# Shaping a minibinder against a VHL beta domain protein

The target is a von Hippel-Lindau disease tumour suppressor beta domain-containing protein from Pseudomonadaceae: MKRAWCLALLMLASHPLLAATLHEAETKNLAYSISGEQTTVITFINHSRATRKLYWLNYEGQRVLYKELRAGQRQRFDTYLTHPWLVTDADDNALTIYYPDSEARVVELR

The starting design is a 75-residue minibinder: GPPAEEEEKPDEGMTPEEKEDRRKFRKLLQIFTRALAKQELSDENIRISISLIHQYRNGKISFKEFESKFKKALQ

The site consists largely of target loops. The binder's N-terminal loop reaches target Trp56 and Tyr59, its first helix runs from target Glu37 past Leu81 to Tyr99 and Asp101, and its second helix follows target Lys28, Leu30, Tyr32, Ile34 and Ser35.

All structures and binding outcomes here are predicted, not measured. Each candidate is compared with the parent, the best design so far, and its substitutions carry forward only if it ranks better.

## The helices and the N-terminal loop

What does Leu29Phe + Ile50Val do? It is predicted to impair binding severely. In the parent, binder Leu29 rests against target Glu37, and binder Ile50 against target Tyr32 and Ile34. The candidate cannot be placed reliably, so crowding by the ring and lost packing from the shorter valine remain guesses.

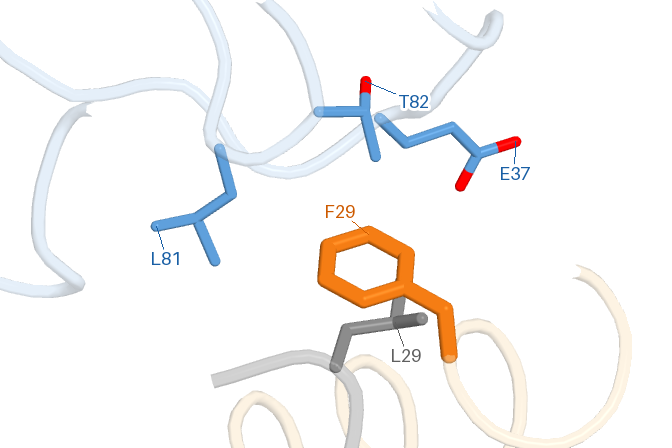
Leu29Phe near target Glu37, Leu81 and Thr82, with the old side chain gray, the new one orange and target residues blue. Throughout, dashed lines are the polar contacts of just the one model drawn; the text counts only contacts that most of the models share.

How does Glu8Gln + Thr33Val fare? Predicted affinity is higher, and this becomes the parent. Where binder Glu8 only grazed the target, Gln8 lies against target Glu37 and hydrogen-bonds to its backbone. Binder Val33 keeps threonine's contacts with target Leu81 and Thr82 and adds Tyr99. Removing a negative charge near an acid could help, as could replacing a hydroxyl with a methyl among hydrophobic neighbours.

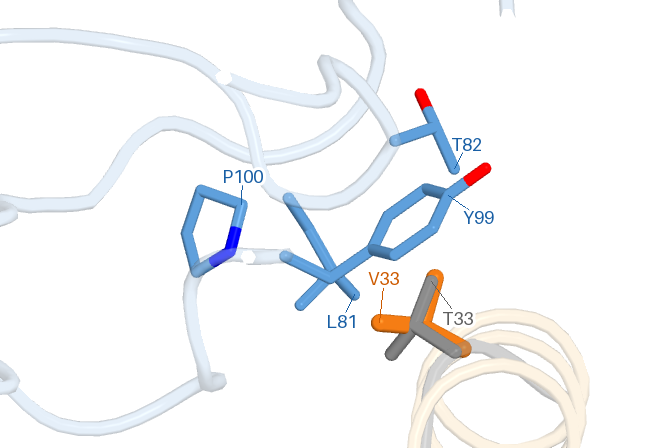
Thr33Val with target Leu81, Thr82 and Tyr99.

What about Glu5Tyr + Phe25His? The candidate ranks worse. Binder Tyr5 retains the contact with target Ser35 and adds Tyr59, while binder position 25 only skims target Glu37 with either side chain. These contacts do not explain the decline.

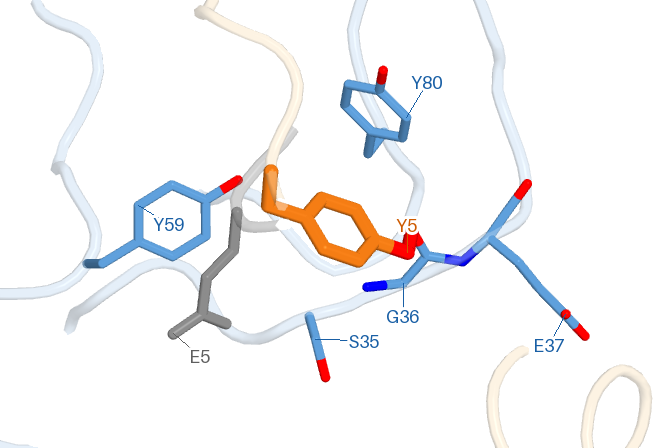
Glu5Tyr with target Ser35, Tyr59 and Tyr80.

Where does Asp43Trp + Ile53Leu lead? Predicted binding is greatly reduced, and no dependable arrangement of the complex emerges. The parent's Asp43 touches target Leu30 and forms a salt bridge with target Lys28, a charge pairing that tryptophan cannot supply. Binder Ile53 only brushes target Ile34, but its replacement may also matter.

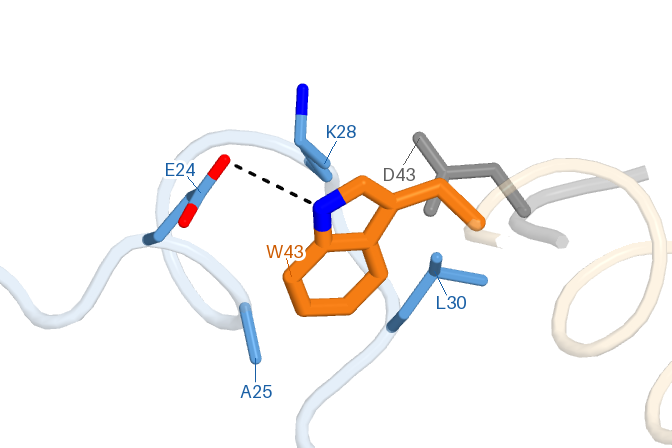
Asp43Trp with target Lys28 and Leu30.

## Around target Tyr32, Ile34 and Tyr99

What follows from Ala37Ser + Ile50Tyr? The pair is predicted to improve binding and is kept. Binder Tyr50 covers target Tyr32 and Ile34 as isoleucine did, but also reaches target Leu30 and hydrogen-bonds to its backbone. Binder Ser37 makes faint contact with target Tyr99 and Arg105, where alanine had no steady partner, and binder Glu6 gains contacts too. Tyrosine's longer reach is a plausible contributor, though its effect is not isolated.

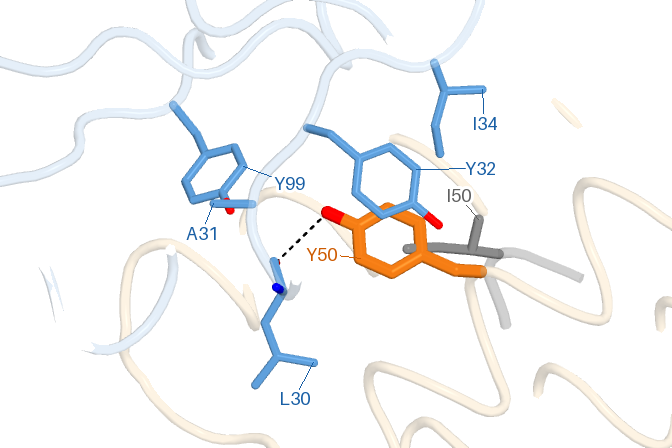
Ile50Tyr with target Leu30, Tyr32 and Ile34.

How does Arg22Met + Phe32Trp compare? It is predicted to bind more tightly and becomes the parent. Binder Met22 gives up a salt bridge to target Glu37, while binder Trp32 settles against target Ile34, where phenylalanine had no lasting contact. The larger ring may add enough hydrophobic packing to outweigh that loss. Meanwhile, binder Tyr50 shifts its hydrogen bond to the backbone of target Tyr32.

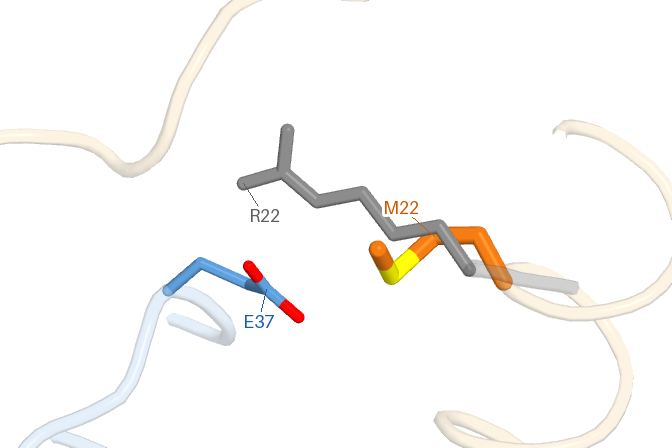
Arg22Met with target Glu37.

What happens with Leu36Phe + Ile53Met? Predicted affinity is much lower. Binder positions 36 and 53 still meet target Tyr99 and Ile34, respectively, but binder Trp32 leaves target Ile34 for Tyr99. The new shapes may disturb neighbouring side chains even while keeping their own partners.

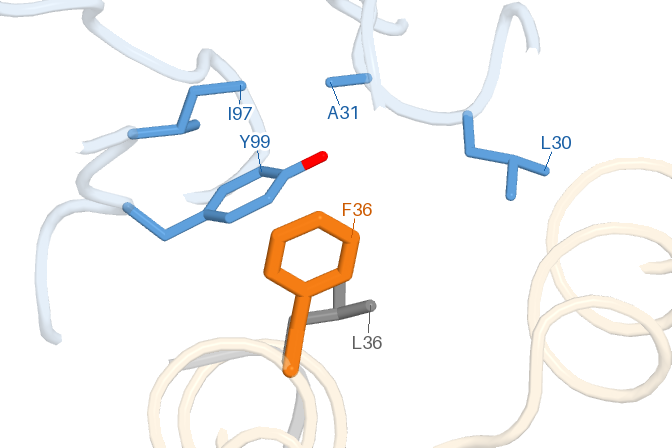
Leu36Phe with target Leu30, Ile97 and Tyr99.

And Ser37Gln + Tyr50Phe? Predicted binding is essentially unchanged. Binder Gln37 reaches farther than serine, hydrogen-bonding to target Arg105 and the backbone of Ile97 and Tyr99. Binder Phe50 loses the hydrogen bond to target Tyr32 but stays against Tyr32 and Ile34. Either gain and loss cancel, or these bonds count for little.

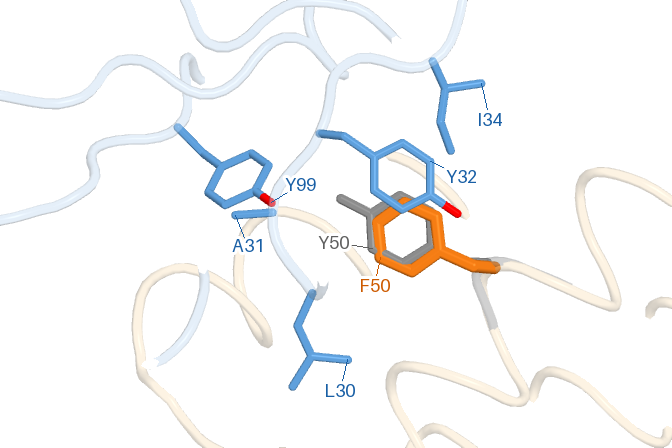
Tyr50Phe with target Tyr32 and Ile34.

## The N-terminal loop and the second helix

What comes of Pro2Phe + Glu5Phe? The candidate ranks about level with the parent. Binder Phe2 keeps target Trp56 and Trp85 and trades Thr79 for Tyr66. Binder Phe5 retains only target Tyr80, losing Tyr59 and the hydrogen bonds to His83 and the Gly36 backbone. Matching this aromatic surface with more rings brings no evident net benefit.

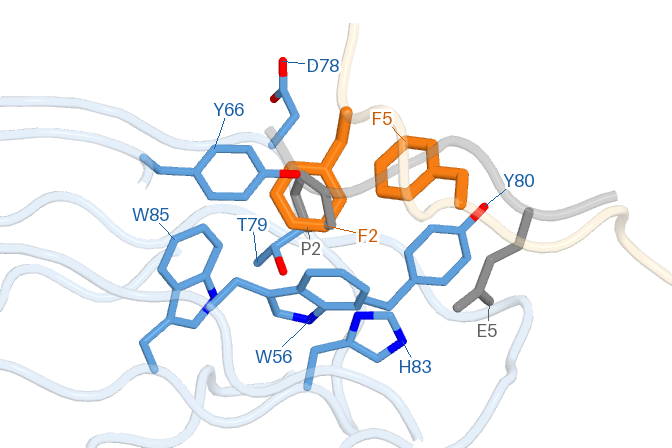
Pro2Phe + Glu5Phe with target Trp56, Tyr66, Tyr80 and Trp85.

Does Asp43Glu + Arg57Lys shift the prediction? Predicted affinity stays about the same. Binder Glu43 preserves the salt bridge to target Lys28. Binder Lys57 still bonds to the backbone of target Ser35 and pairs with target Glu37, as binder Arg26 loses that pairing. Both substitutions conserve charge, which may be why they are tolerated.

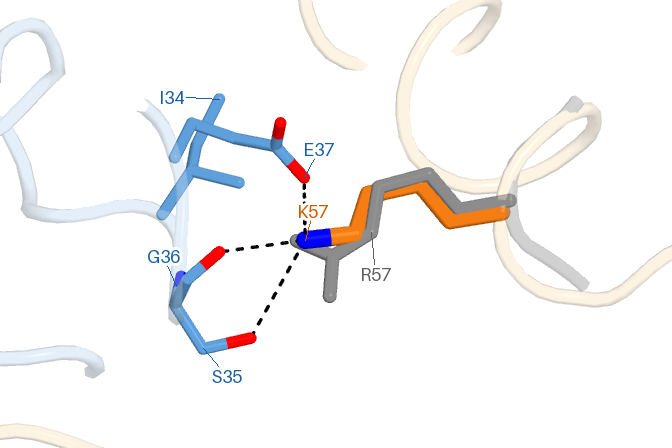
Arg57Lys with target Ser35 and Glu37.

How does Gly1Lys + Ile46Glu rank? It ranks far worse. Binder Lys1 uses its backbone to hydrogen-bond to target Tyr66, which glycine scarcely reached. Binder Glu46 remains against target Leu30, and binder Tyr50 loses its bond to target Tyr32. A likely cost is placing a carboxylate, which prefers water, against leucine's hydrocarbon side chain.

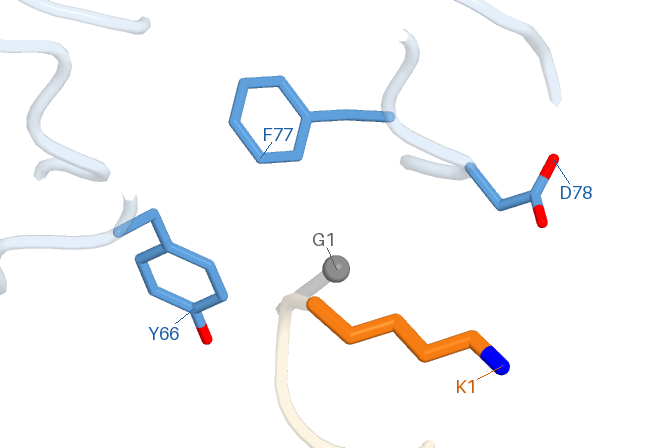
Gly1Lys with target Tyr66, Phe77 and Asp78.

What is the effect of Leu29Met + Tyr50Gln? Predicted binding holds roughly steady. Binder position 29 stays at the fringe of target Gln38, Leu81 and Thr82. Binder Gln50 preserves the packing on target Tyr32 and Ile34, with hydrogen bonds to Tyr32 and the Leu30 backbone. An aromatic ring therefore seems optional here.

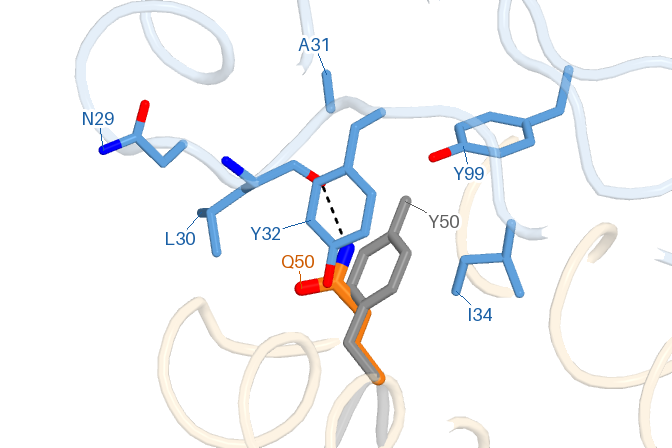
Tyr50Gln with target Leu30, Tyr32 and Ile34.

## Around target Glu37, Asp101 and Lys28

What does Val33Leu + Arg57Glu bring? The candidate is predicted to bind more weakly. Binder Leu33 keeps valine's partners, target Leu81 and Tyr99, but binder Glu57 loses arginine's hydrogen bonds to target Ser35. The salt bridge from binder Arg26 to target Glu37 also disappears. Glutamate cannot donate those bonds and may repel target Glu37, although the larger leucine could share responsibility.

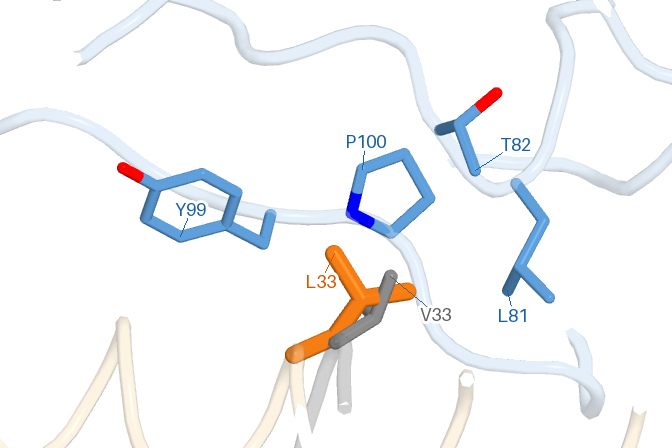
Val33Leu with target Leu81 and Tyr99.

How about Met22His + Arg26Leu? Predicted affinity hardly moves. Binder position 22 remains marginal to target Glu37. Binder Leu26 forfeits arginine's salt bridge to that acid but keeps its packing and backbone hydrogen bond to target Gln38, suggesting that this bridge is dispensable.

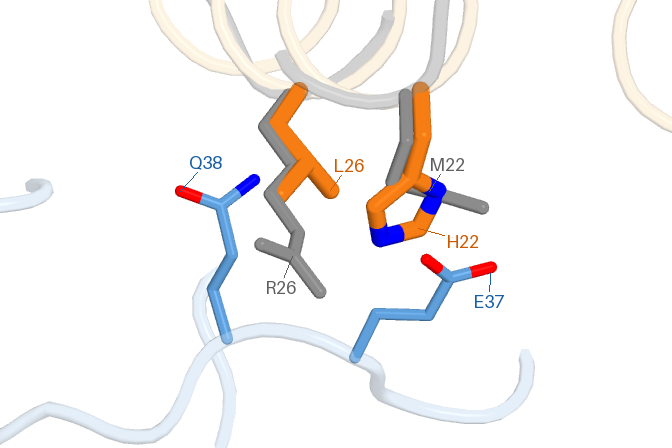
Met22His + Arg26Leu with target Glu37 and Gln38.

Where does Pro2Glu + Ala4Val land? It ranks alongside the parent. Binder position 2 releases target Trp56, Thr79 and Trp85, position 4 loses its slight touch on target Tyr80, and binder Pro3 leaves target Trp56. The loop's tip apparently contributes little.

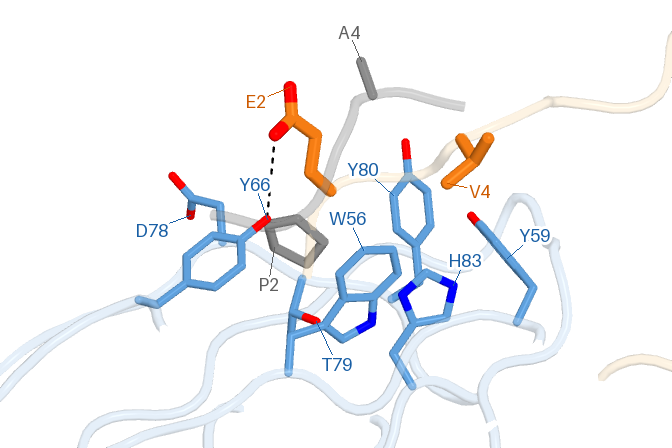
Pro2Glu + Ala4Val with target Trp56, Thr79 and Tyr80.

What results from Ser37Lys + Ile46Arg? Predicted binding is sharply reduced. Binder Lys37 gains packing on target Tyr99 and a salt bridge to Asp101, but sits near the like charge of target Arg105, and binder Arg34 loses its own bridge to Asp101. Binder Arg46 adds a bond to the backbone of target Leu30, yet puts a charged residue where isoleucine offered hydrophobic contact. Either substitution could be costly.

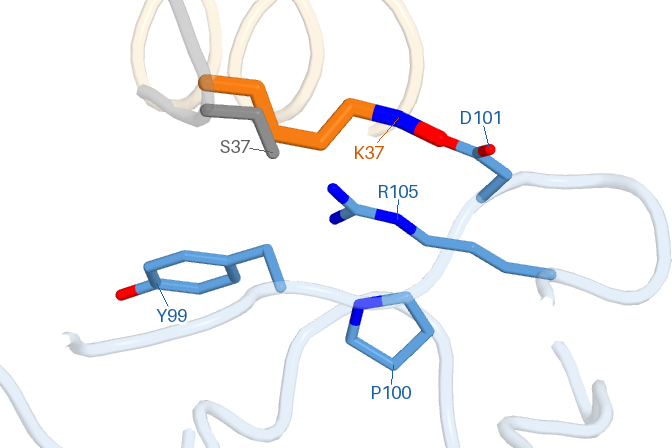
Ser37Lys with target Tyr99, Asp101 and Arg105.

How does Leu36Phe + Asp43Thr perform? It is predicted to impair binding. Binder Phe36 still contacts target Tyr99, while binder Thr43 keeps target Leu30 but loses the salt bridge to Lys28. The missing charge may matter, though Phe36 also appeared in an earlier candidate that ranked worse.

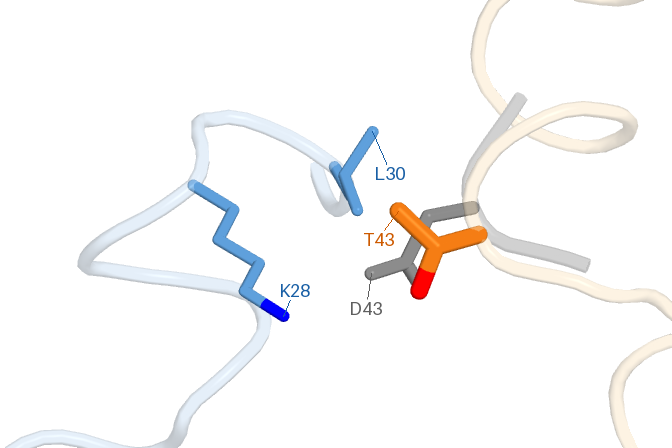
Asp43Thr with target Lys28 and Leu30.

## The whole interface

The best design carries Glu8Gln + Arg22Met + Phe32Trp + Thr33Val + Ala37Ser + Ile50Tyr and ranks far better than the start: GPPAEEEQKPDEGMTPEEKEDMRKFRKLLQIWVRALSKQELSDENIRISYSLIHQYRNGKISFKEFESKFKKALQ

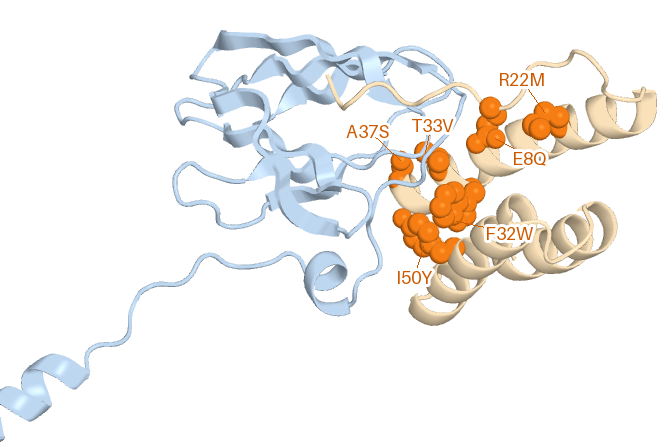
The final complex, with the target pale blue, the binder pale orange and side chains that differ from the start as orange spheres.

Because substitutions come in pairs, preferences at single positions are inferences. The predictions favor hydrophobic contact from binder Trp32 and Ile53 on target Ile34, binder Val33 on target Leu81 and Tyr99, binder Leu36 on target Tyr99, and binder Ile46 on target Leu30. Binder position 50 suits a side chain spanning target Tyr32 and Ile34, with tyrosine, phenylalanine and glutamine all accommodated.

Around this packing, they favor an acid at binder position 43 for target Lys28 and a positive hydrogen-bond donor at 57 for target Ser35, with binder Arg34 left paired to target Asp101. Binder positions 2, 4, 22 and 26 appear more forgiving. The binder changes they discourage are charge at 46, loss of the acid at 43, an acid at 57, lysine at 37, phenylalanine at 36, and leucine or methionine at 53.